Mutating an antibody against an aminomethyltransferase C-terminal domain protein

The starting design is an antibody Fv, a pair of heavy and light variable domains, seated against the strands and loops of an aminomethyltransferase C-terminal domain-containing protein from Gammaproteobacteria. Nothing here is measured: structures and outcomes alike are computed predictions.

Target: MARKQTRKLVGFKLDAKSARPLEGHIVLSSSTQADCAITGNVTSCEYSSTLGANIGMAFVGIEQHDVGTKFPIRVDHGEVVMAEVVNLPFYDADNARQEVL

Starting design: VH: QVQLKQSGPGLVQPSQSLSITCTVSGFSLKKYIVHWVRQSPGKGLEWLGLIVSRGQTQYSPAFISRLSISEDNSKSQVFFKMNSLQADDTAIYFCARSNRRLNGYIMDYWGQGTSVTVSS VL: DIVMTQSQKFMSTTVGDRVSITCKASQNIGNYLAWYQQKPGQSPKLLIYSASNRATGVPDRFTGSGSGTDFTLTISNMQSEDLADYFCQQTYSSSSVTFGGGTKLEIK

The two are predicted to dock like this:
Amino acid sequence: MARKQTRKLVGFKLDAKSARPLEGHIVLSSSTQADCAITGNVTSCEYSSTLGANIGMAFVGIEQHDVGTKFPIRVDHGEVVMAEVVNLPFYDADNARQEVL
Amino acid sequence: QVQLKQSGPGLVQPSQSLSITCTVSGFSLKKYIVHWVRQSPGKGLEWLGLIVSRGQTQYSPAFISRLSISEDNSKSQVFFKMNSLQADDTAIYFCARSNRRLNGYIMDYWGQGTSVTVSS
Amino acid sequence: DIVMTQSQKFMSTTVGDRVSITCKASQNIGNYLAWYQQKPGQSPKLLIYSASNRATGVPDRFTGSGSGTDFTLTISNMQSEDLADYFCQQTYSSSSVTFGGGTKLEIK
């Protein structure tokens, strides 16, 4: 009996004005439906001055993984923010700058 | 120095399991993704799966039924286990890292590889 | 899945030559393309990301170009240490992690 992957790791962006997700904040199947399910979680998020946006990585449900798909994240105080799946644009070979910050 | 150092057997009997340990140094598993990729003459490079901090994994559909990836962050180690090896699983197996805050599939540092032969 | 095709499996060359290695994607992937070098007996090494950006420490004789579906890695003034296998990888889709079949550079 073959095991199936139910979640996929994607890059995402958010408007800089949105409340910023943190690692562990949950991804929902819907922002408005009463029967929404937890379909994933944020693994990282931070502000990118280069892109002018909040960017991160998250596990999302299989139906949420295509580039351009918008998905809801529940952040602190029950607030829901809408992220968009994107390809993040670059390489940082040693990530040393990020560890200092 | 960023390093991914691999250990594990080089010769495996058919139907046995393969276990490889990837020990990392020069970076934190909390901040990077570790991928497993294999290379064979007939199939080239094949992505097998990944692990992100706190043990979250994603597996290739072709391997998900027999592949398990886990980690021990306190020892800076990632563990790869694949069951039921057959002759066409003969390959060099690599661990590789990517930055989880960037495009998580650009693999900037690779382990030295573990050459695995499945004899018939 | 996004299929990455390197149509030339082998290329013969000599030191000093200019060599161009091609990679074709089965759909538009923008500039989300990486190139890797693998010397005999070694693991792959990242050369180029985002189609045209050299990774740290990569000599400027390595140039990546192209976008959309057609990509090229060019090595100018070929050196003996550049004899290796070269692989492309799409970095566009997180649901499909795929590599090109590789191009091996050989001495003529």

Numbering runs sequentially along each chain. The heavy CDR-H2 loop and nearby framework meet target R3, Q5, L9 and F59, while CDR-H3 spans target T43, E46, F90 and Y91. The light chain touches target K8, N87 and F90.

The first mutant combines heavy I106T and light Y49T, replacing two residues that rest on target F90. It is expected to leave the complex about as strong, so the start remains the running best. Both contacts vanish, but the antibody shifts and heavy N103 meets F90, perhaps compensating.

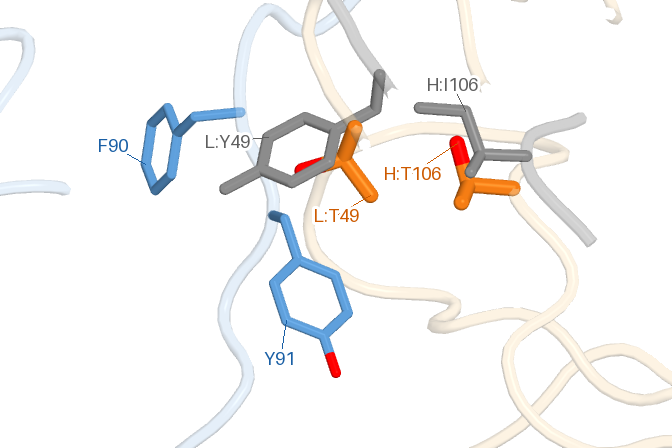
Light Y49T and heavy I106T near target F90 and Y91, with old side chains gray, new ones orange and target residues blue. These views use one predicted model apiece and draw its polar contacts as dashes; the text counts only contacts that most of the models share.

Next come heavy Y32Q and Y59D. Y32 has no stable contact, while Y59 lies against target R3 and hydrogen-bonds through its backbone to target Q5. Of the two designs, the running best is the better predicted binder. The mutant cannot be placed reliably, leaving the cause open.

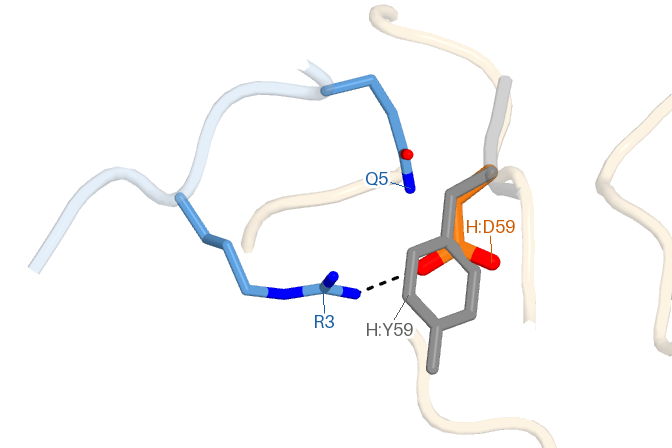
Heavy Y59D beside target R3 and Q5.

Heavy K31R, V52H and I106E arrive with light Y32S. K31 has no regular partner; V52 touches target T43 and F59, I106 target F90, and light Y32 target N87. The predicted interaction suffers badly, and no dependable pose emerges. Polar replacements at two hydrophobic contacts may be responsible.

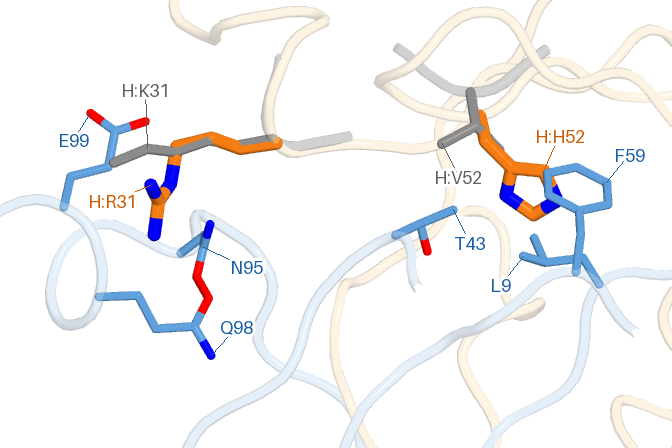
Heavy V52H and K31R overlaid on the earlier pose, with target L9, T43, F59 and Q98.

Light S50G removes a side chain that grazes target F90. With it in place, the antibody is predicted to bind better and becomes the running best. Glycine still only grazes F90, but heavy I33, R54 and R100 gain packing against target M57, E23 and S44, respectively, while light Y92 loses a hydrogen bond. The benefit may be indirect.

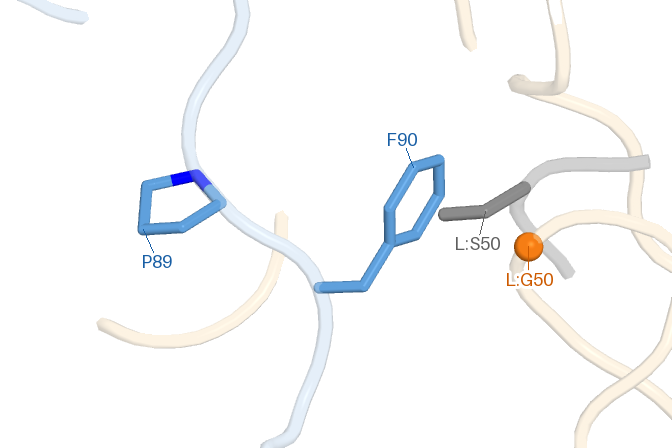
Light S50G beside target P89 and F90.

Light G50Y puts an aromatic ring at that same spot by target F90. It lowers the predicted affinity, so glycine stays. The tyrosine reaches target P89, but the pose shifts and the newly gained heavy-chain contacts disappear, suggesting that bulk here displaces the antibody.

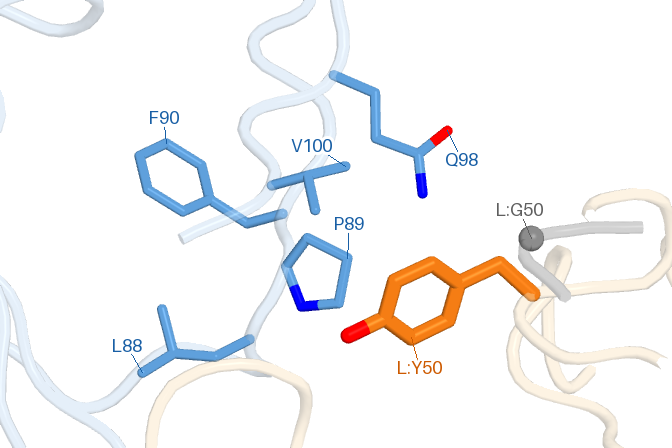
Light G50Y near target L88, P89 and F90.

Heavy R100H and L102P come with light G30N and T91A. R100 contacts target T43, S44 and M57, L102 leans on target F90 and Y91, and neither light residue has a lasting contact. Relative to the running best, the modelled interaction is stronger, and all four are kept. In a shifted pose, H100 hydrogen-bonds to T43, while P102 nestles against target G11, I55 and L88, pairing backbones with L88. Proline's rigidity may favor that loop shape, though no mutation is tested alone.

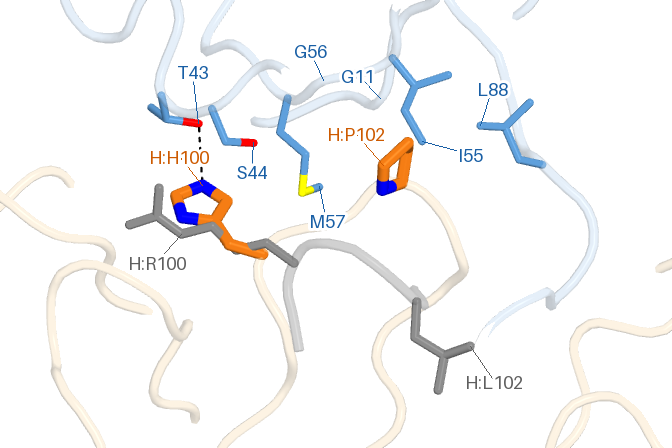
Heavy L102P and R100H near target G11, T43, I55 and L88, with the old binder overlaid on the new pose.

Heavy N99Q, N103V and G104A alter the same loop, and of these positions only N103 has a steady partner, target F90. The trio is expected to strengthen the complex and is carried forward. V103 keeps the F90 contact, Q99 brushes target Y91, and A104 skims target N87 and L88. Nonpolar valine plausibly suits the aromatic ring better, but the credit cannot be divided.

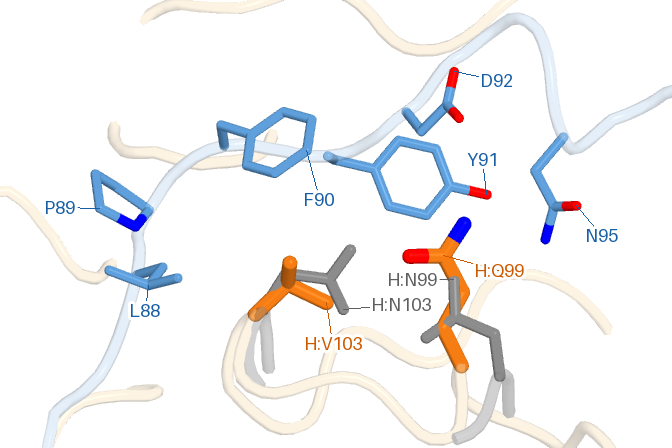
Heavy N103V and N99Q along target L88 to D92.

Heavy Y105V removes a hydrogen bond to the backbone of target L9, and light G50S restores serine at a position now out of contact. Between this mutant and the running best, the predicted better binder is the mutant, which takes over. V105 has no stable contact and S50 grazes target F90, but heavy V52 gains target T43, and heavy R101 and V103 engage target Y91. Since serine fared worse than glycine earlier, either the smaller heavy residue helps the loop settle or the context has changed.

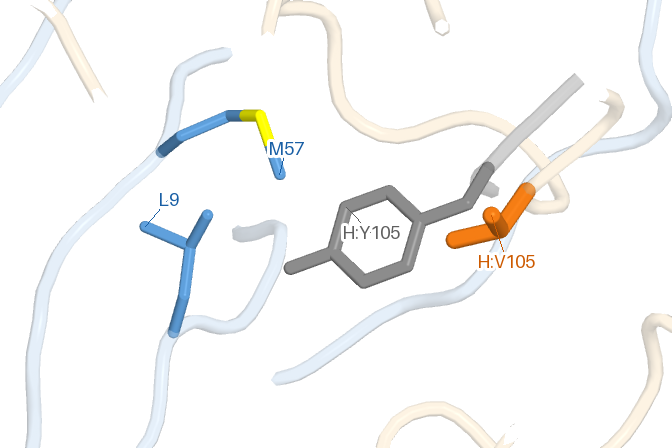
Heavy Y105V beside target L9 and M57.

Heavy Y32R and Y59I join light Y49S and S95A. Heavy Y32 skims target D94 and Y59 holds target R3 and Q5; light Y49 covers target F90 and D92, and S95 meets target K8. The modelled interaction suffers, and the set is dropped. R32 forms a salt bridge with D94, but lost contacts at R3, Q5 and D92 probably outweigh it.

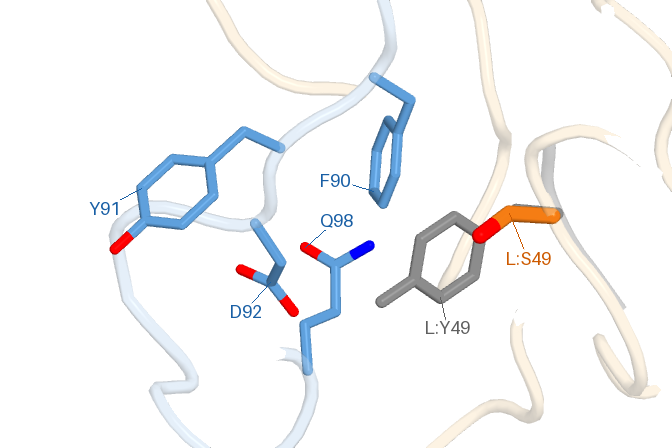
Light Y49S near target F90, Y91 and D92.

Heavy R101P and I106V replace an arginine hydrogen-bonded to target Y91 and an isoleucine against target F90. With both in place, predicted binding is far worse, and neither is kept. V106 retains F90, while P101 trades Y91 for target L9 and M57, and heavy H100 loses its bond to target T43. A second consecutive proline may distort the loop.

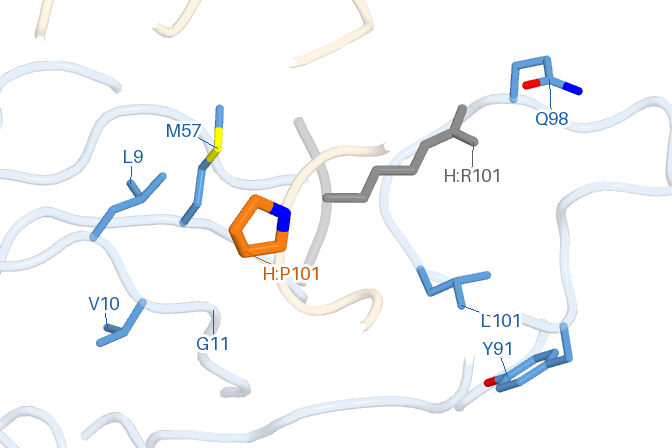
Heavy R101P among target L9, M57 and Y91.

Heavy L50R changes a residue resting on target L9, while heavy P102L reverts the proline lying against target G11, I55 and G56. Together they severely compromise predicted affinity and are discarded. There is no trustworthy pose to inspect; a charge beside hydrophobic L9 or a looser loop could each contribute.

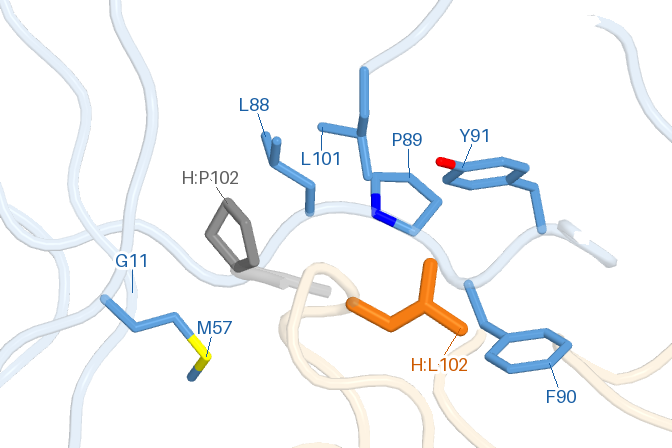
Heavy P102L overlaid on the earlier pose, near target G11, M57 and L88.

Light T56V exchanges a hydroxyl for a methyl at a residue hydrogen-bonded to target D92. The computed interaction is neither clearly stronger nor weaker, so threonine stays. Valine merely brushes target D92 and N95, suggesting that the bond adds little.

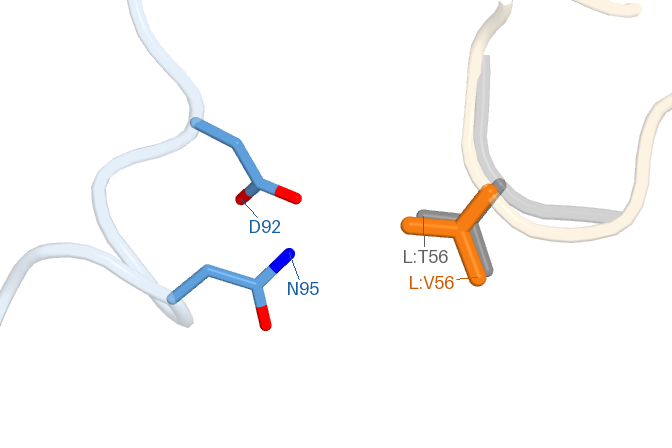
Light T56V beside target D92 and N95.

Light Y49H and Y92K replace one tyrosine touching target F90 and D92 and another whose backbone bonds to target N87. The complex is expected to be about as stable, and the running best stands. H49 keeps F90 and K92 keeps the backbone bond, which may explain the tolerance.

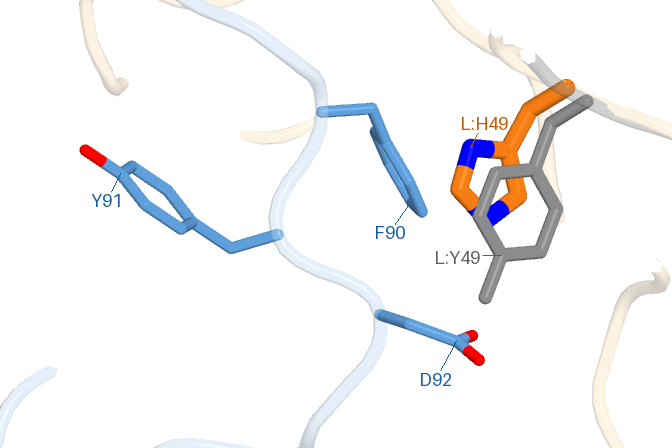
Light Y49H beside target F90, Y91 and D92.

Heavy Q58T, H100T and R101G accompany light S95W. Q58 contacts target Q5, K8 and L9, H100 and R101 bond to target T43 and Y91, respectively, and S95 touches K8. Of the two designs, the running best is predicted to bind far better. The mutant's placement is uncertain, perhaps because several hydrogen-bonding side chains are shortened or removed at once.

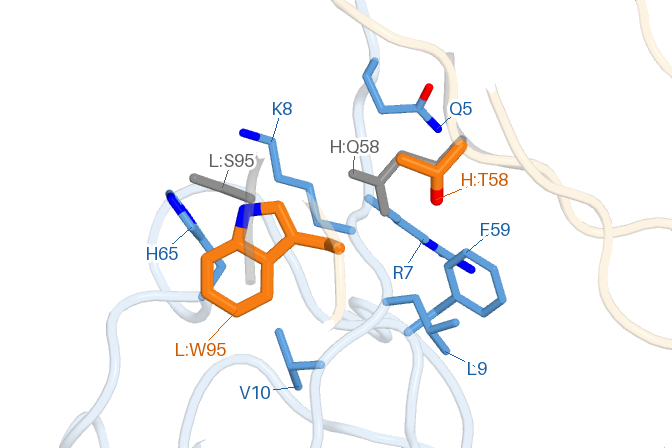
Heavy Q58T and light S95W near target Q5, K8, L9 and H65.

Heavy R54W, T57W, Q58D and Q99V go in together. R54 forms a salt bridge with target E23, T57 bonds to target Q5, Q58 contacts target Q5, K8 and L9, and Q99 engages target F90 and Y91. The predicted interaction suffers greatly, and the mutant is set aside. D58 gains a salt bridge with K8, but W54 hardly reaches E23, the pose shifts, and backbone bonds to target R3 and Q5 break. Those losses likely dominate.

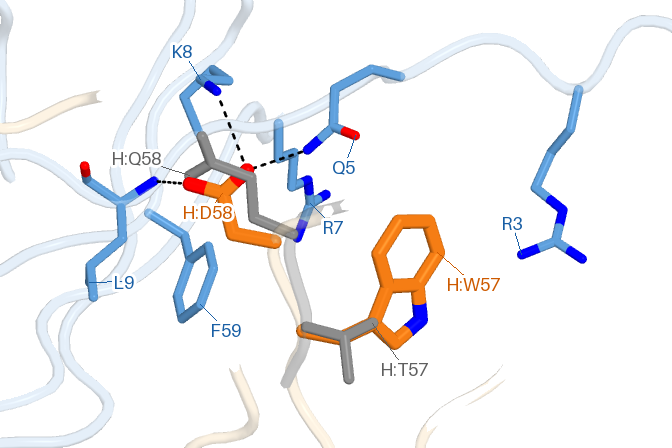
Heavy Q58D and T57W near target R3, Q5, K8 and L9.

The overall best is therefore the design reached with heavy Y105V and light G50S, predicted to bind far better than the start, with a confidently modelled interface. It carries heavy N99Q, R100H, L102P, N103V, G104A and Y105V, plus light G30N and T91A.

Final design: VH: QVQLKQSGPGLVQPSQSLSITCTVSGFSLKKYIVHWVRQSPGKGLEWLGLIVSRGQTQYSPAFISRLSISEDNSKSQVFFKMNSLQADDTAIYFCARSQHRPVAVIMDYWGQGTSVTVSS VL: DIVMTQSQKFMSTTVGDRVSITCKASQNINNYLAWYQQKPGQSPKLLIYSASNRATGVPDRFTGSGSGTDFTLTISNMQSEDLADYFCQQAYSSSSVTFGGGTKLEIK

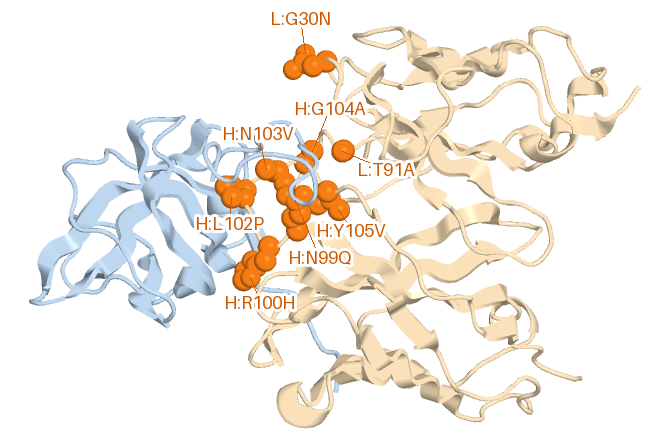
The final complex, with the target pale blue, the binder pale orange and side chains that differ from the start as orange spheres.

The predictions favor a CDR-H3 that follows the target's N87 to Y91 loop: proline at heavy 102 and alanine at 104 pairing backbones with target L88, and hydrophobic residues at heavy 103 and 106 against target F90. Polar heavy Q99, H100 and R101 supply hydrogen bonds to target T43 and Y91. These preferences come mostly from combined mutations.

They also favor keeping nonpolar heavy L50 and V52 on target L9, positive heavy R54 opposite target E23, and heavy T57, Q58 and Y59 along the target's N-terminal stretch. Light 50 does best small, while light 49, 56 and 92 tolerate some change. They argue against bulk at light 50, charges at hydrophobic contacts, probably proline at heavy 101, and new salt bridges that come at the cost of the hold on target R3 and Q5.